The target was UPF0235 protein CTR53_02560 from Ferrovibrio.

Target sequence (residues written without a prefix): MTADGPLPWRAVADGLRLAVRLTPKAGRDGIEGLKPTADGGVELSVKVTAVPENGKANDALLRLLAKRLKLPVSSLQLVAGTTDRHKQILIGGDPSALETALRAAFLFSKE

Starting antibody Fv (heavy chain H: and light chain L:, each numbered sequentially): VH: QITLKESGPTLVKPTQTLTLTCTFSGFSLSAGMWLASWIRQPPGKALEWLALIIWNDRTLNNPSLKSRLTVTKDTSKNQVVLTMTNMDPVDTATYYCARYDIKSRKEYWGQGTLVTVSS VL: DIQMTQSPSSLSTSVGDRVTITCRASQGIRKYLAWYQQKPGKAPKLLIYEASKLQSGVASRFSGSGSGTDFTFTISSLQPEDVATYFCQQLGYRDFTFGQGTKLEIK

This is the structural model for those sequences.
Amino acid sequence: MTADGPLPWRAVADGLRLAVRLTPKAGRDGIEGLKPTADGGVELSVKVTAVPENGKANDALLRLLAKRLKLPVSSLQLVAGTTDRHKQILIGGDPSALETALRAAFLFSKE
Amino acid sequence: QITLKESGPTLVKPTQTLTLTCTFSGFSLSAGMWLASWIRQPPGKALEWLALIIWNDRTLNNPSLKSRLTVTKDTSKNQVVLTMTNMDPVDTATYYCARYDIKSRKEYWGQGTLVTVSS
Amino acid sequence: DIQMTQSPSSLSTSVGDRVTITCRASQGIRKYLAWYQQKPGKAPKLLIYEASKLQSGVASRFSGSGSGTDFTFTISSLQPEDVATYFCQQLGYRDFTFGQGTKLEIK
């Protein structure tokens, strides 16, 4: 992963917005890596076993990410895509420091 | 009031392992989103980032030194620890620890500790 | 790893003058660049993050610009307390490289 490569997050005034492609009713919960989008960007591909009903898949997504990051679920906010598999999740704080932390948590741990 | 203090040996012989401890006062390492970094500066030279640890124990090491560096935290002692193996005279530097709070955007540095590597 | 080439290495100018320091990254780092001030015997102080954003409590005469590989740090009107060494640091790659520094003095 280079600094010039597309990333599944972007800086906003109050944190990072993480782009997620959620697959509900999967055989297992998991963060599956990056998937390209039609516009040349990427999304974080996430699978949850929860059904896509009554917000269950959205709640499972937030809990899975919070577990990976070791944060309270309340520090993650679904800000777009409530009924869409393409989700936007806000993580509040300094965008550049959050990016460093997310790189450590998601990208560089496999190196 | 938040303060950071580096501690450890000031003189190390070549080939020895250096262990430096950064002790945090005024907050707990068990809470919040933060980064803790180790940075060194040889006398009269540029700063060099060594490694960091984040609140969930994930670490990043400078790739040029990766096999020599280990960073851990001890939440019960409110400490972050750097271990650097196979020390050499070129590793003589002032070693700093620093903390960055992601939500408040506040940055804190220790005063630094000079480590001399010499026979 | 990413090399950060900072220039000039030293600069001597007058109070009230505009000061410009540049950093060039050997590869693109988007806007993930910070500027630090370091006074003798002291730890560095963060002035600018994300290439252009001013850290809280830092005077408005300090500014930064750039993206990709070329970055500029500016002091709009040099003050006596600005005598220091200034460093850039890239945060786009995992080695988080610093520039070699620019020593700023007053004539």
């Amino acid at each position: 992963m280079t600094a010039d490569g597309p990333l599944p997050w972007r800086a906003v005034a109050d944190g990072l917005r993480l782009a997620v492609r959620l697959t509900p009713k999967a055989g297992r919960d998991g963060i599956e890596g990056l998937k390209p989008t039609a516009d040349g960007g990427v999304e974080l591909s996430v699978k949850v076993t929860a059904v896509p009903e009554n917000g269950k898949a959205n709640d499972a997504l937030l809990r899975l990410l919070a577990k990976r990051l070791k944060l309270p679920v309340s520090s993650l906010q679904l800000v777009a895509g409530t009924t869409d598999r393409h989700k936007q999740i806000l993580i509040g704080g300094d965008p550049s420091a959050l990016e460093t932390a997310l790189r450590a948590a998601f990208l560089f741990s496999k190196e | 009031q938040i303060t950071l203090k580096e501690s450890g040996p000031t003189l190390v012989k070549p080939t020895q392992t250096l262990t430096l401890t950064c002790t945090f006062s005024g907050f707990s390492l068990s809470a919040g989103m933060w980064l803790a970094s180790w940075i060194r500066q040889p006398p009269g030279k540029a700063l060099e980032w060594l490694a960091l640890i984040i609140w969930n124990d994930r670490t990043l090491n400078n790739p040029s030194l990766k096999s020599r560096l280990t960073v851990t935290k001890d939440t019960s002692k409110n400490q972050v620890v750097l271990t650097m193996t196979n020390m050499d005279p070129v590793d003589t530097a002032t070693y700093y620890c620093a903390r960055y709070d992601i939500k408040s955007r506040k940055e804190y540095w220790g005063q630094g500790t000079l480590v001399t590597v010499s026979s | 790893d990413i090399q950060m080439t900072q220039s000039p290495s030293s600069l001597s100018t007058s109070v009230g003058d505009r000061v410009t320091i540049t950093c060039r990254a050997s590869q693109g780092i988007r806007k993930y660049l910070a500027w630090y001030q370091q006074k003798p015997g002291k730890a560095p102080k963060l002035l600018i993050y994300e290439a252009s954003k001013l850290q809280s409590g830092v005077a408005s005469r300090f500014s930064g610009s750039g993206s990709g590989t070329d970055f500029t740090f500016t002091i709009s009107s040099l003050q006596p307390e600005d005598v220091a060494t200034y460093f850039c640091q890239q945060l786009g790659y995992r080695d988080f490289t610093f520039g070699q520094g620019t020593k700023l003095e007053i004539k």

All structures and binding effects described here were predicted by computation, and none was measured in an experiment.

Trial 1 combined L to E at position H:52, L to Y at position H:60 and R to W at position L:94. Predicted affinity fell sharply. In the starting design, H:L60 had rested against target A104, while H:L52 grazed T100 and L:R94 grazed E111. The variant could not be placed reliably on the target, so no contacts were available to apportion the loss. The starting sequence remained the working design.

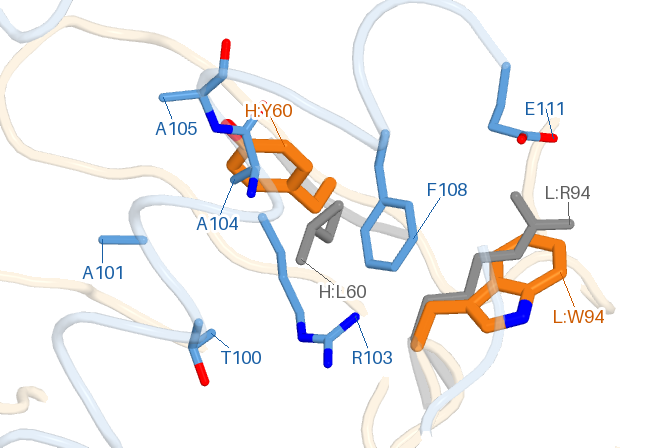
L to Y at position H:60 and R to W at position L:94, overlaid on the earlier pose, with old side chains in gray, new ones in orange and target residues including T100, A104 and E111 in blue. Here and below, any dashes link polar atoms that lie close in one sampled model; the discussion ignores those that don't recur across predictions.

Trial 2, R to L at position L:30, was predicted to impair binding severely. The arginine had only brushed target L7, and the variant had no dependable pose. So slight a contact did not explain the loss, and the arginine was kept.

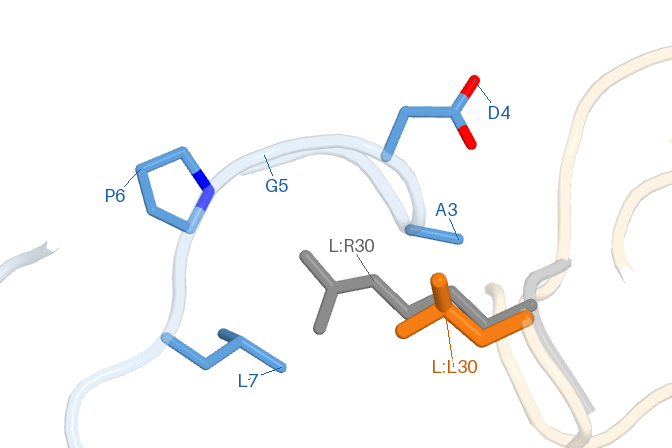
R to L at position L:30, overlaid on the earlier pose beside target A3 through L7.

Trial 3 changed N to F at position H:56, and predicted affinity rose greatly. This CDR-H2 asparagine had hydrogen-bonded to the backbone of target L69 and leaned on K70. Phenylalanine gave up the bond but lay against L69, K70, A105 and F106, suggesting that covering this largely nonpolar patch was worth more in that pose. Elsewhere, H:R58 gained a hydrogen bond to the A105 backbone, and the L:G92 backbone gained one to R103. The variant became the working design.

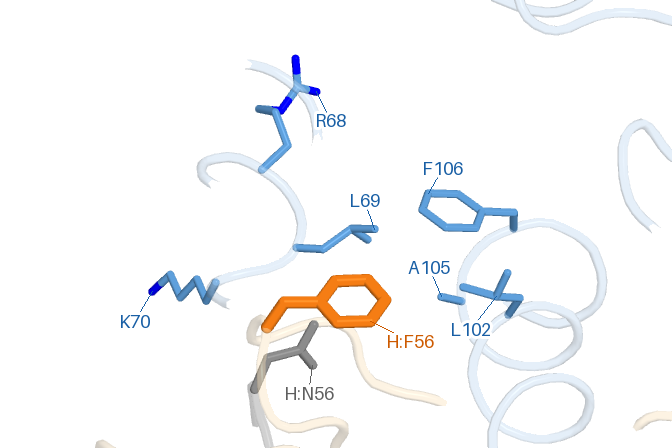
N to F at position H:56, with target L69, K70, A105 and F106.

Trial 4 introduced A to E at position H:31, R to K at position H:58 and R to H at position H:105. Together they were predicted to strengthen binding. In CDR-H3, H:R105 had simply lain against target D94, whereas histidine hydrogen-bonded to it and contacted S96 and A97. H:K58 kept the arginine's bond to the A105 backbone and added the A104 backbone, giving up the F106 contact and the bond to S109. A lysine amine suits the exposed carbonyls near a helix end. H:E31 just reached K70, where alanine had made no lasting contact.

The pose also shifted, and the H:S30 backbone gained a bond to K70, so no single substitution could be credited. All three were carried forward.

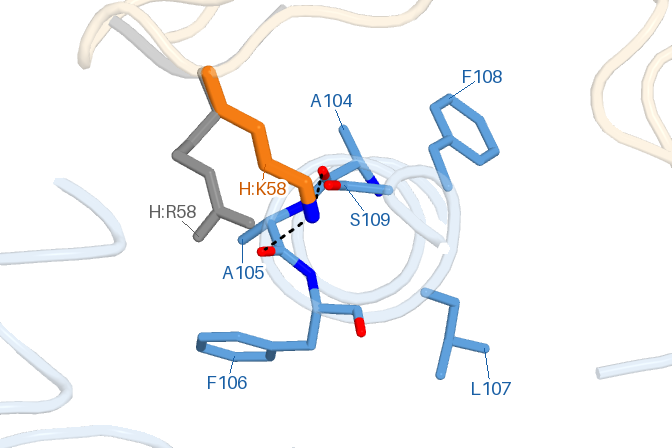
R to K at position H:58, with the old binder overlaid on the new pose near target A104, A105 and S109.

Trial 5 paired W to P at position H:55 with L to K at position H:60. The pair was expected to hurt binding. The tryptophan had hydrogen-bonded to the target R68 backbone and spread across L69, K70, A101, A104 and A105, while proline held no stable contact. H:L60 had packed against F108, but lysine only skimmed F108, K110 and E111. Either loss of nonpolar contact could have mattered, and neither substitution was kept.

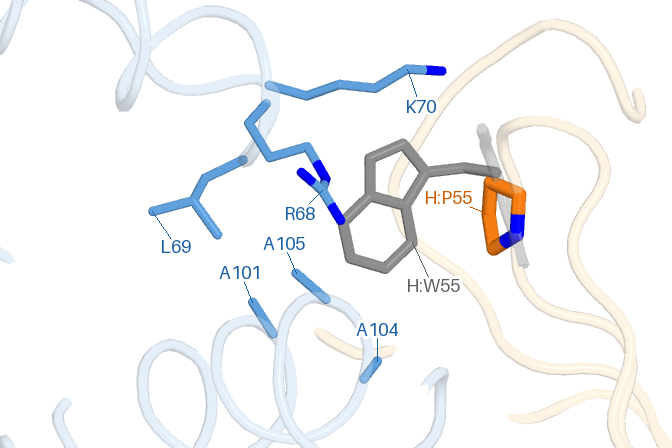
W to P at position H:55, with target R68, L69, K70, A101, A104 and A105.

Trial 6 made M to W at position H:33 and K to Y at position H:58, and predicted affinity fell. The CDR-H1 methionine had contacted target L69 and A101. Tryptophan reached further, bonding to the L69 backbone and meeting L71, A97, L98 and A101. Tyrosine, however, retained only the S109 contact and lost the lysine's bonds to the A104 and A105 backbones. H:L35, H:L52 and H:W55 also lost some packing. These losses may have outweighed the larger ring's reach, and the working design stood.

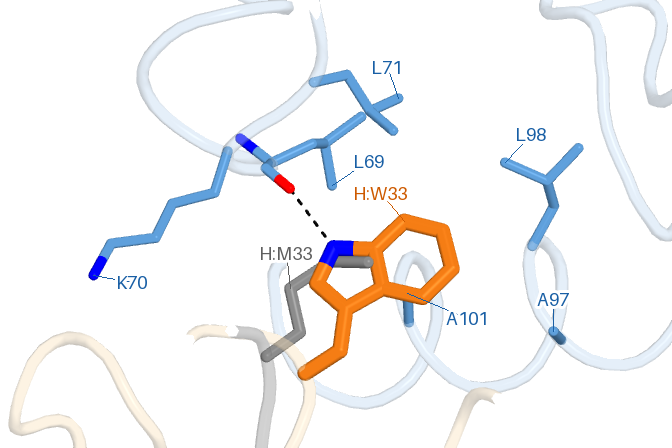
M to W at position H:33, with target L69, L71, A97, L98 and A101.

Trial 7, T to H at position H:59 with R to L at position L:94, left predicted affinity about level. The threonine's faint contact with target S109 disappeared. In CDR-L3, leucine exchanged the arginine's hydrogen bond to the K110 backbone for packing against F108 and K110, possibly an even trade. The pair was not adopted.

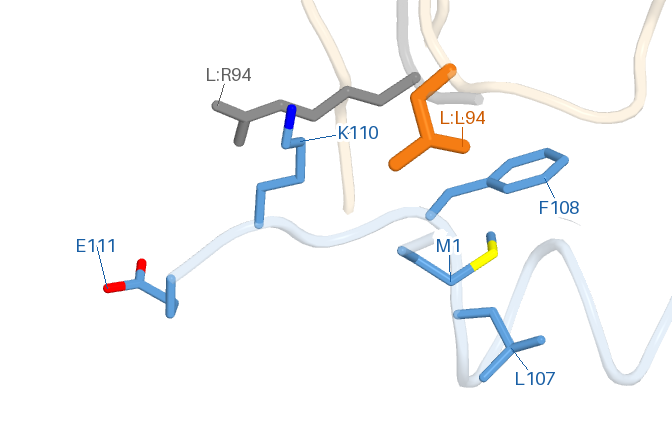
R to L at position L:94, with target F108, K110 and E111.

Trial 8 joined L to H at position H:52 with R to F at position L:30. It was predicted to weaken binding greatly. In the working design, L:R30 of CDR-L1 hydrogen-bonded to the backbones of target A3, D4 and G5 and lay against D4 and L7. Phenylalanine, whose side chain cannot donate such bonds, merely rested on A3 and D4. The more polar H:H52 kept little of the leucine's contact with F108, and H:L35 lost F108 as well. Both sites plausibly contributed, and the variant was dropped.

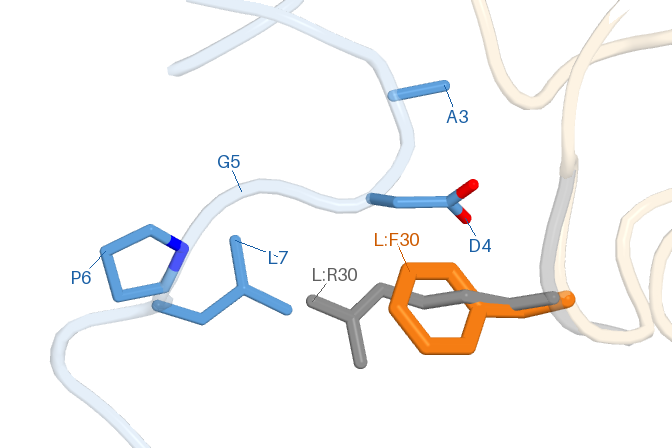
R to F at position L:30, with target A3, D4, G5 and L7.

Trial 9 tested I to V at position H:54 and L to I at position L:91. Predicted affinity fell steeply. H:I54 had sat against target A104, which the shorter valine scarcely reached. Position L:91 bonded to R103 through its backbone with either side chain. Elsewhere, H:S30 lost its bond to K70, and H:M33 came away from L69 and A101. Looser heavy-chain packing was a plausible cause, though the trial did not isolate it. The working design was unchanged.

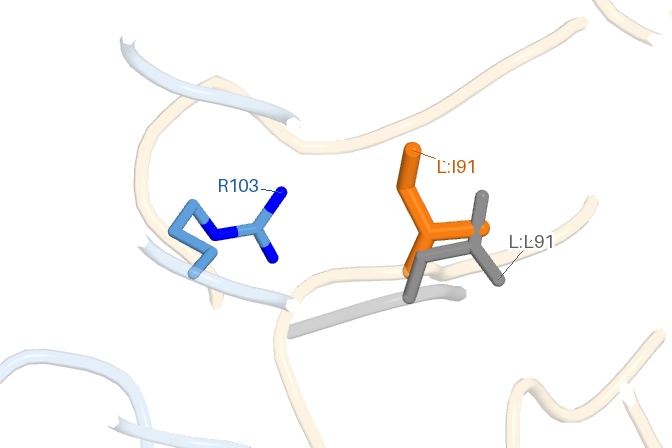
L to I at position L:91, with target R103.

In trial 10, G to N at position H:32 and L to A at position L:91 were expected to hurt binding badly. Asparagine formed a hydrogen bond to the backbone of target K70, a residue glycine had hardly touched, and L:A91 preserved the backbone bond to R103. These direct contacts did not explain the result. Neighboring contacts rearranged, with H:W55 gaining a bond to the L69 backbone, H:S30 losing its bond to K70 and H:L35 leaving A104. Replacing a flexible glycine or shrinking the leucine may have altered the loops. Both substitutions were discarded.

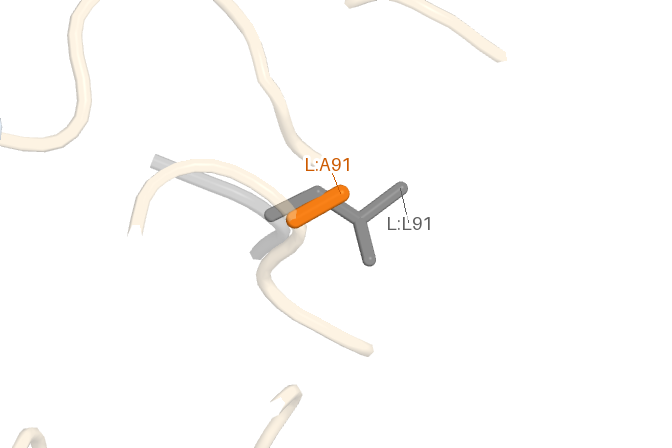
L to A at position L:91, with no target residue near enough to be drawn.

Trial 11 combined M to I at position H:33 with L to I at position L:91, and was predicted to improve binding. H:I33 settled against target K70 in place of the methionine's contacts with L69 and A101, and the adjacent H:G32 backbone gained a hydrogen bond to K70. The branched side chain may have helped position CDR-H1 around that lysine. L:I91 again left the R103 bond intact. Its presence in both this trial and trial 9 pointed to the heavy-chain substitutions as the difference, although it was never tested alone. Both entered the working design.

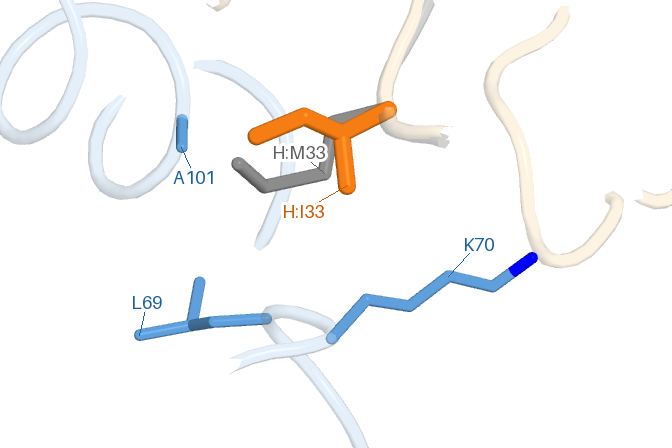
M to I at position H:33, with target L69, K70 and A101.

Trial 12 made W to P at position H:55 and Y to H at position H:100. Predicted affinity fell by a wide margin. Proline again gave up the bond to the target R68 backbone and all of the tryptophan's packing, while histidine lost the tyrosine's marginal contact with target T100. The H:S30 bond to K70, the H:K58 bond to A105 and the H:L60 contact with F108 also went. Taken with trial 5, this suggested that proline was poorly tolerated at H:55. The variant was set aside.

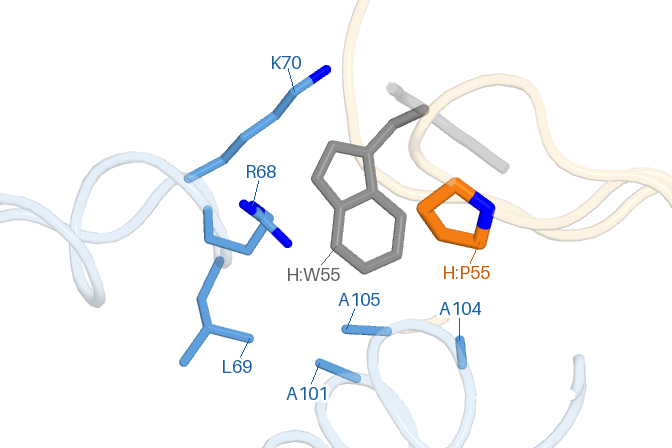
W to P at position H:55, beside target R68 through K70, A101, A104 and A105.

Trial 13, W to Y at position H:55 with R to K at position L:94, was predicted to weaken binding. Tyrosine preserved the bond to the target R68 backbone and the K70 contact, but no longer covered L69, A101, A104 or A105. Lysine lay against E111 just as arginine had, so the smaller ring at H:55 seemed the likelier cause. Neither substitution was retained.

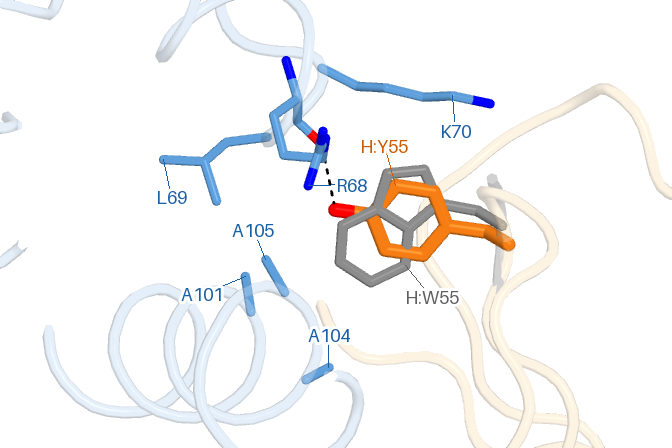
W to Y at position H:55, with target R68, L69, K70, A101, A104 and A105.

Trial 14 changed A to V at position H:36, with no appreciable effect on predicted binding. Neither side chain made sustained contact with the target from this CDR-H1 position, and the working design kept alanine.

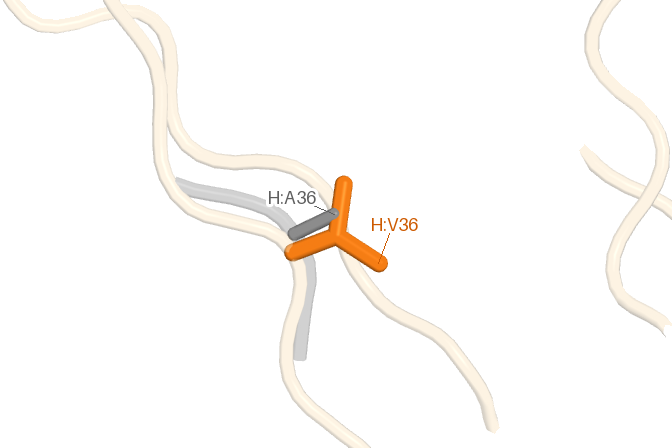
A to V at position H:36, with no target residue near enough to be drawn.

Trial 15 was F to N at position H:56. Predicted affinity stayed about the same. Phenylalanine had been lying against target R68 and A105, whereas asparagine only grazed R68. H:W55 also lost L69, and H:K58 came near the like-charged R68. This reversal of trial 3 thus did not undo its large predicted gain. The ring no longer covered L69, K70 or F106 in the working design, so its value had probably depended on the earlier pose and neighbors. Phenylalanine stayed.

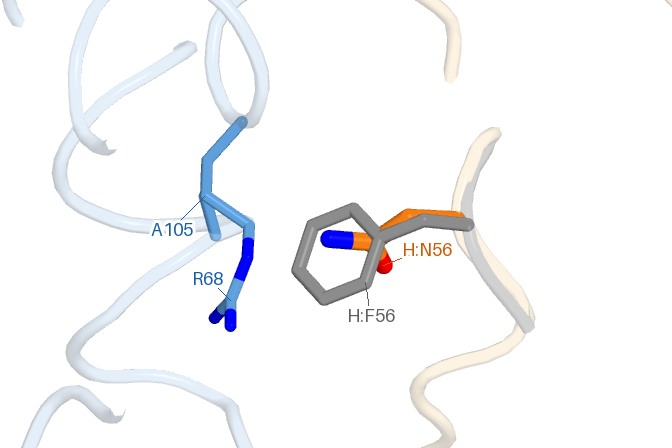
F to N at position H:56, with target R68 and A105.

The best design overall was the working design from trial 11, predicted to bind far better than the start. It carried H:E31, H:I33, H:F56, H:K58, H:H105 and L:I91, and its interface was modelled with confidence.

Final sequence: VH: QITLKESGPTLVKPTQTLTLTCTFSGFSLSEGIWLASWIRQPPGKALEWLALIIWFDKTLNNPSLKSRLTVTKDTSKNQVVLTMTNMDPVDTATYYCARYDIKSHKEYWGQGTLVTVSS VL: DIQMTQSPSSLSTSVGDRVTITCRASQGIRKYLAWYQQKPGKAPKLLIYEASKLQSGVASRFSGSGSGTDFTFTISSLQPEDVATYFCQQIGYRDFTFGQGTKLEIK

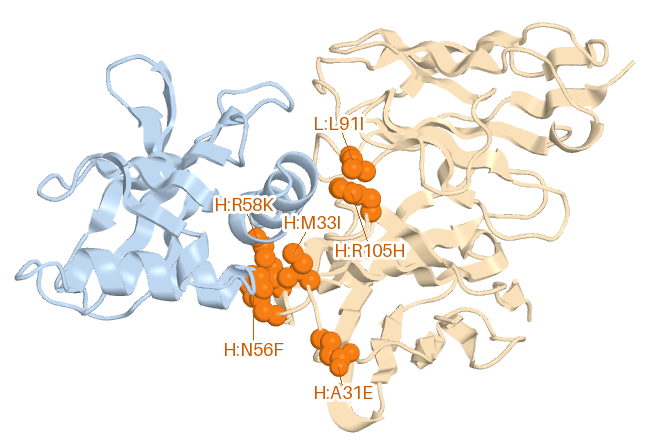
The whole final complex, with the target in pale blue, the binder in pale orange and side chains that differ from the start as orange spheres.

The predictions favored broad nonpolar coverage of target A101, A104 and A105 and the nearby F108. That meant a large aromatic, tryptophan, at H:55, isoleucine at H:54, and leucines at H:35, H:52 and H:60 around F108. Around this patch they favored hydrogen-bonding side chains: arginine at L:30 for the backbone of A3 through G5, lysine at H:58 for the A104 and A105 backbones, and histidine at H:105 for D94. Target K70 was met by H:I33 and the backbones of H:S30 and H:G32. Most of these preferences were inferred from combined substitutions.

There was latitude at H:36, at H:59 and L:94 in the pair tried, and eventually at H:56. The predictions disfavored variants that put a hydrophobic residue at L:30, proline or a smaller ring at H:55, a shorter side chain at H:54, tyrosine at H:58, or polar residues at H:52 and H:60, as well as asparagine at H:32 together with alanine at L:91.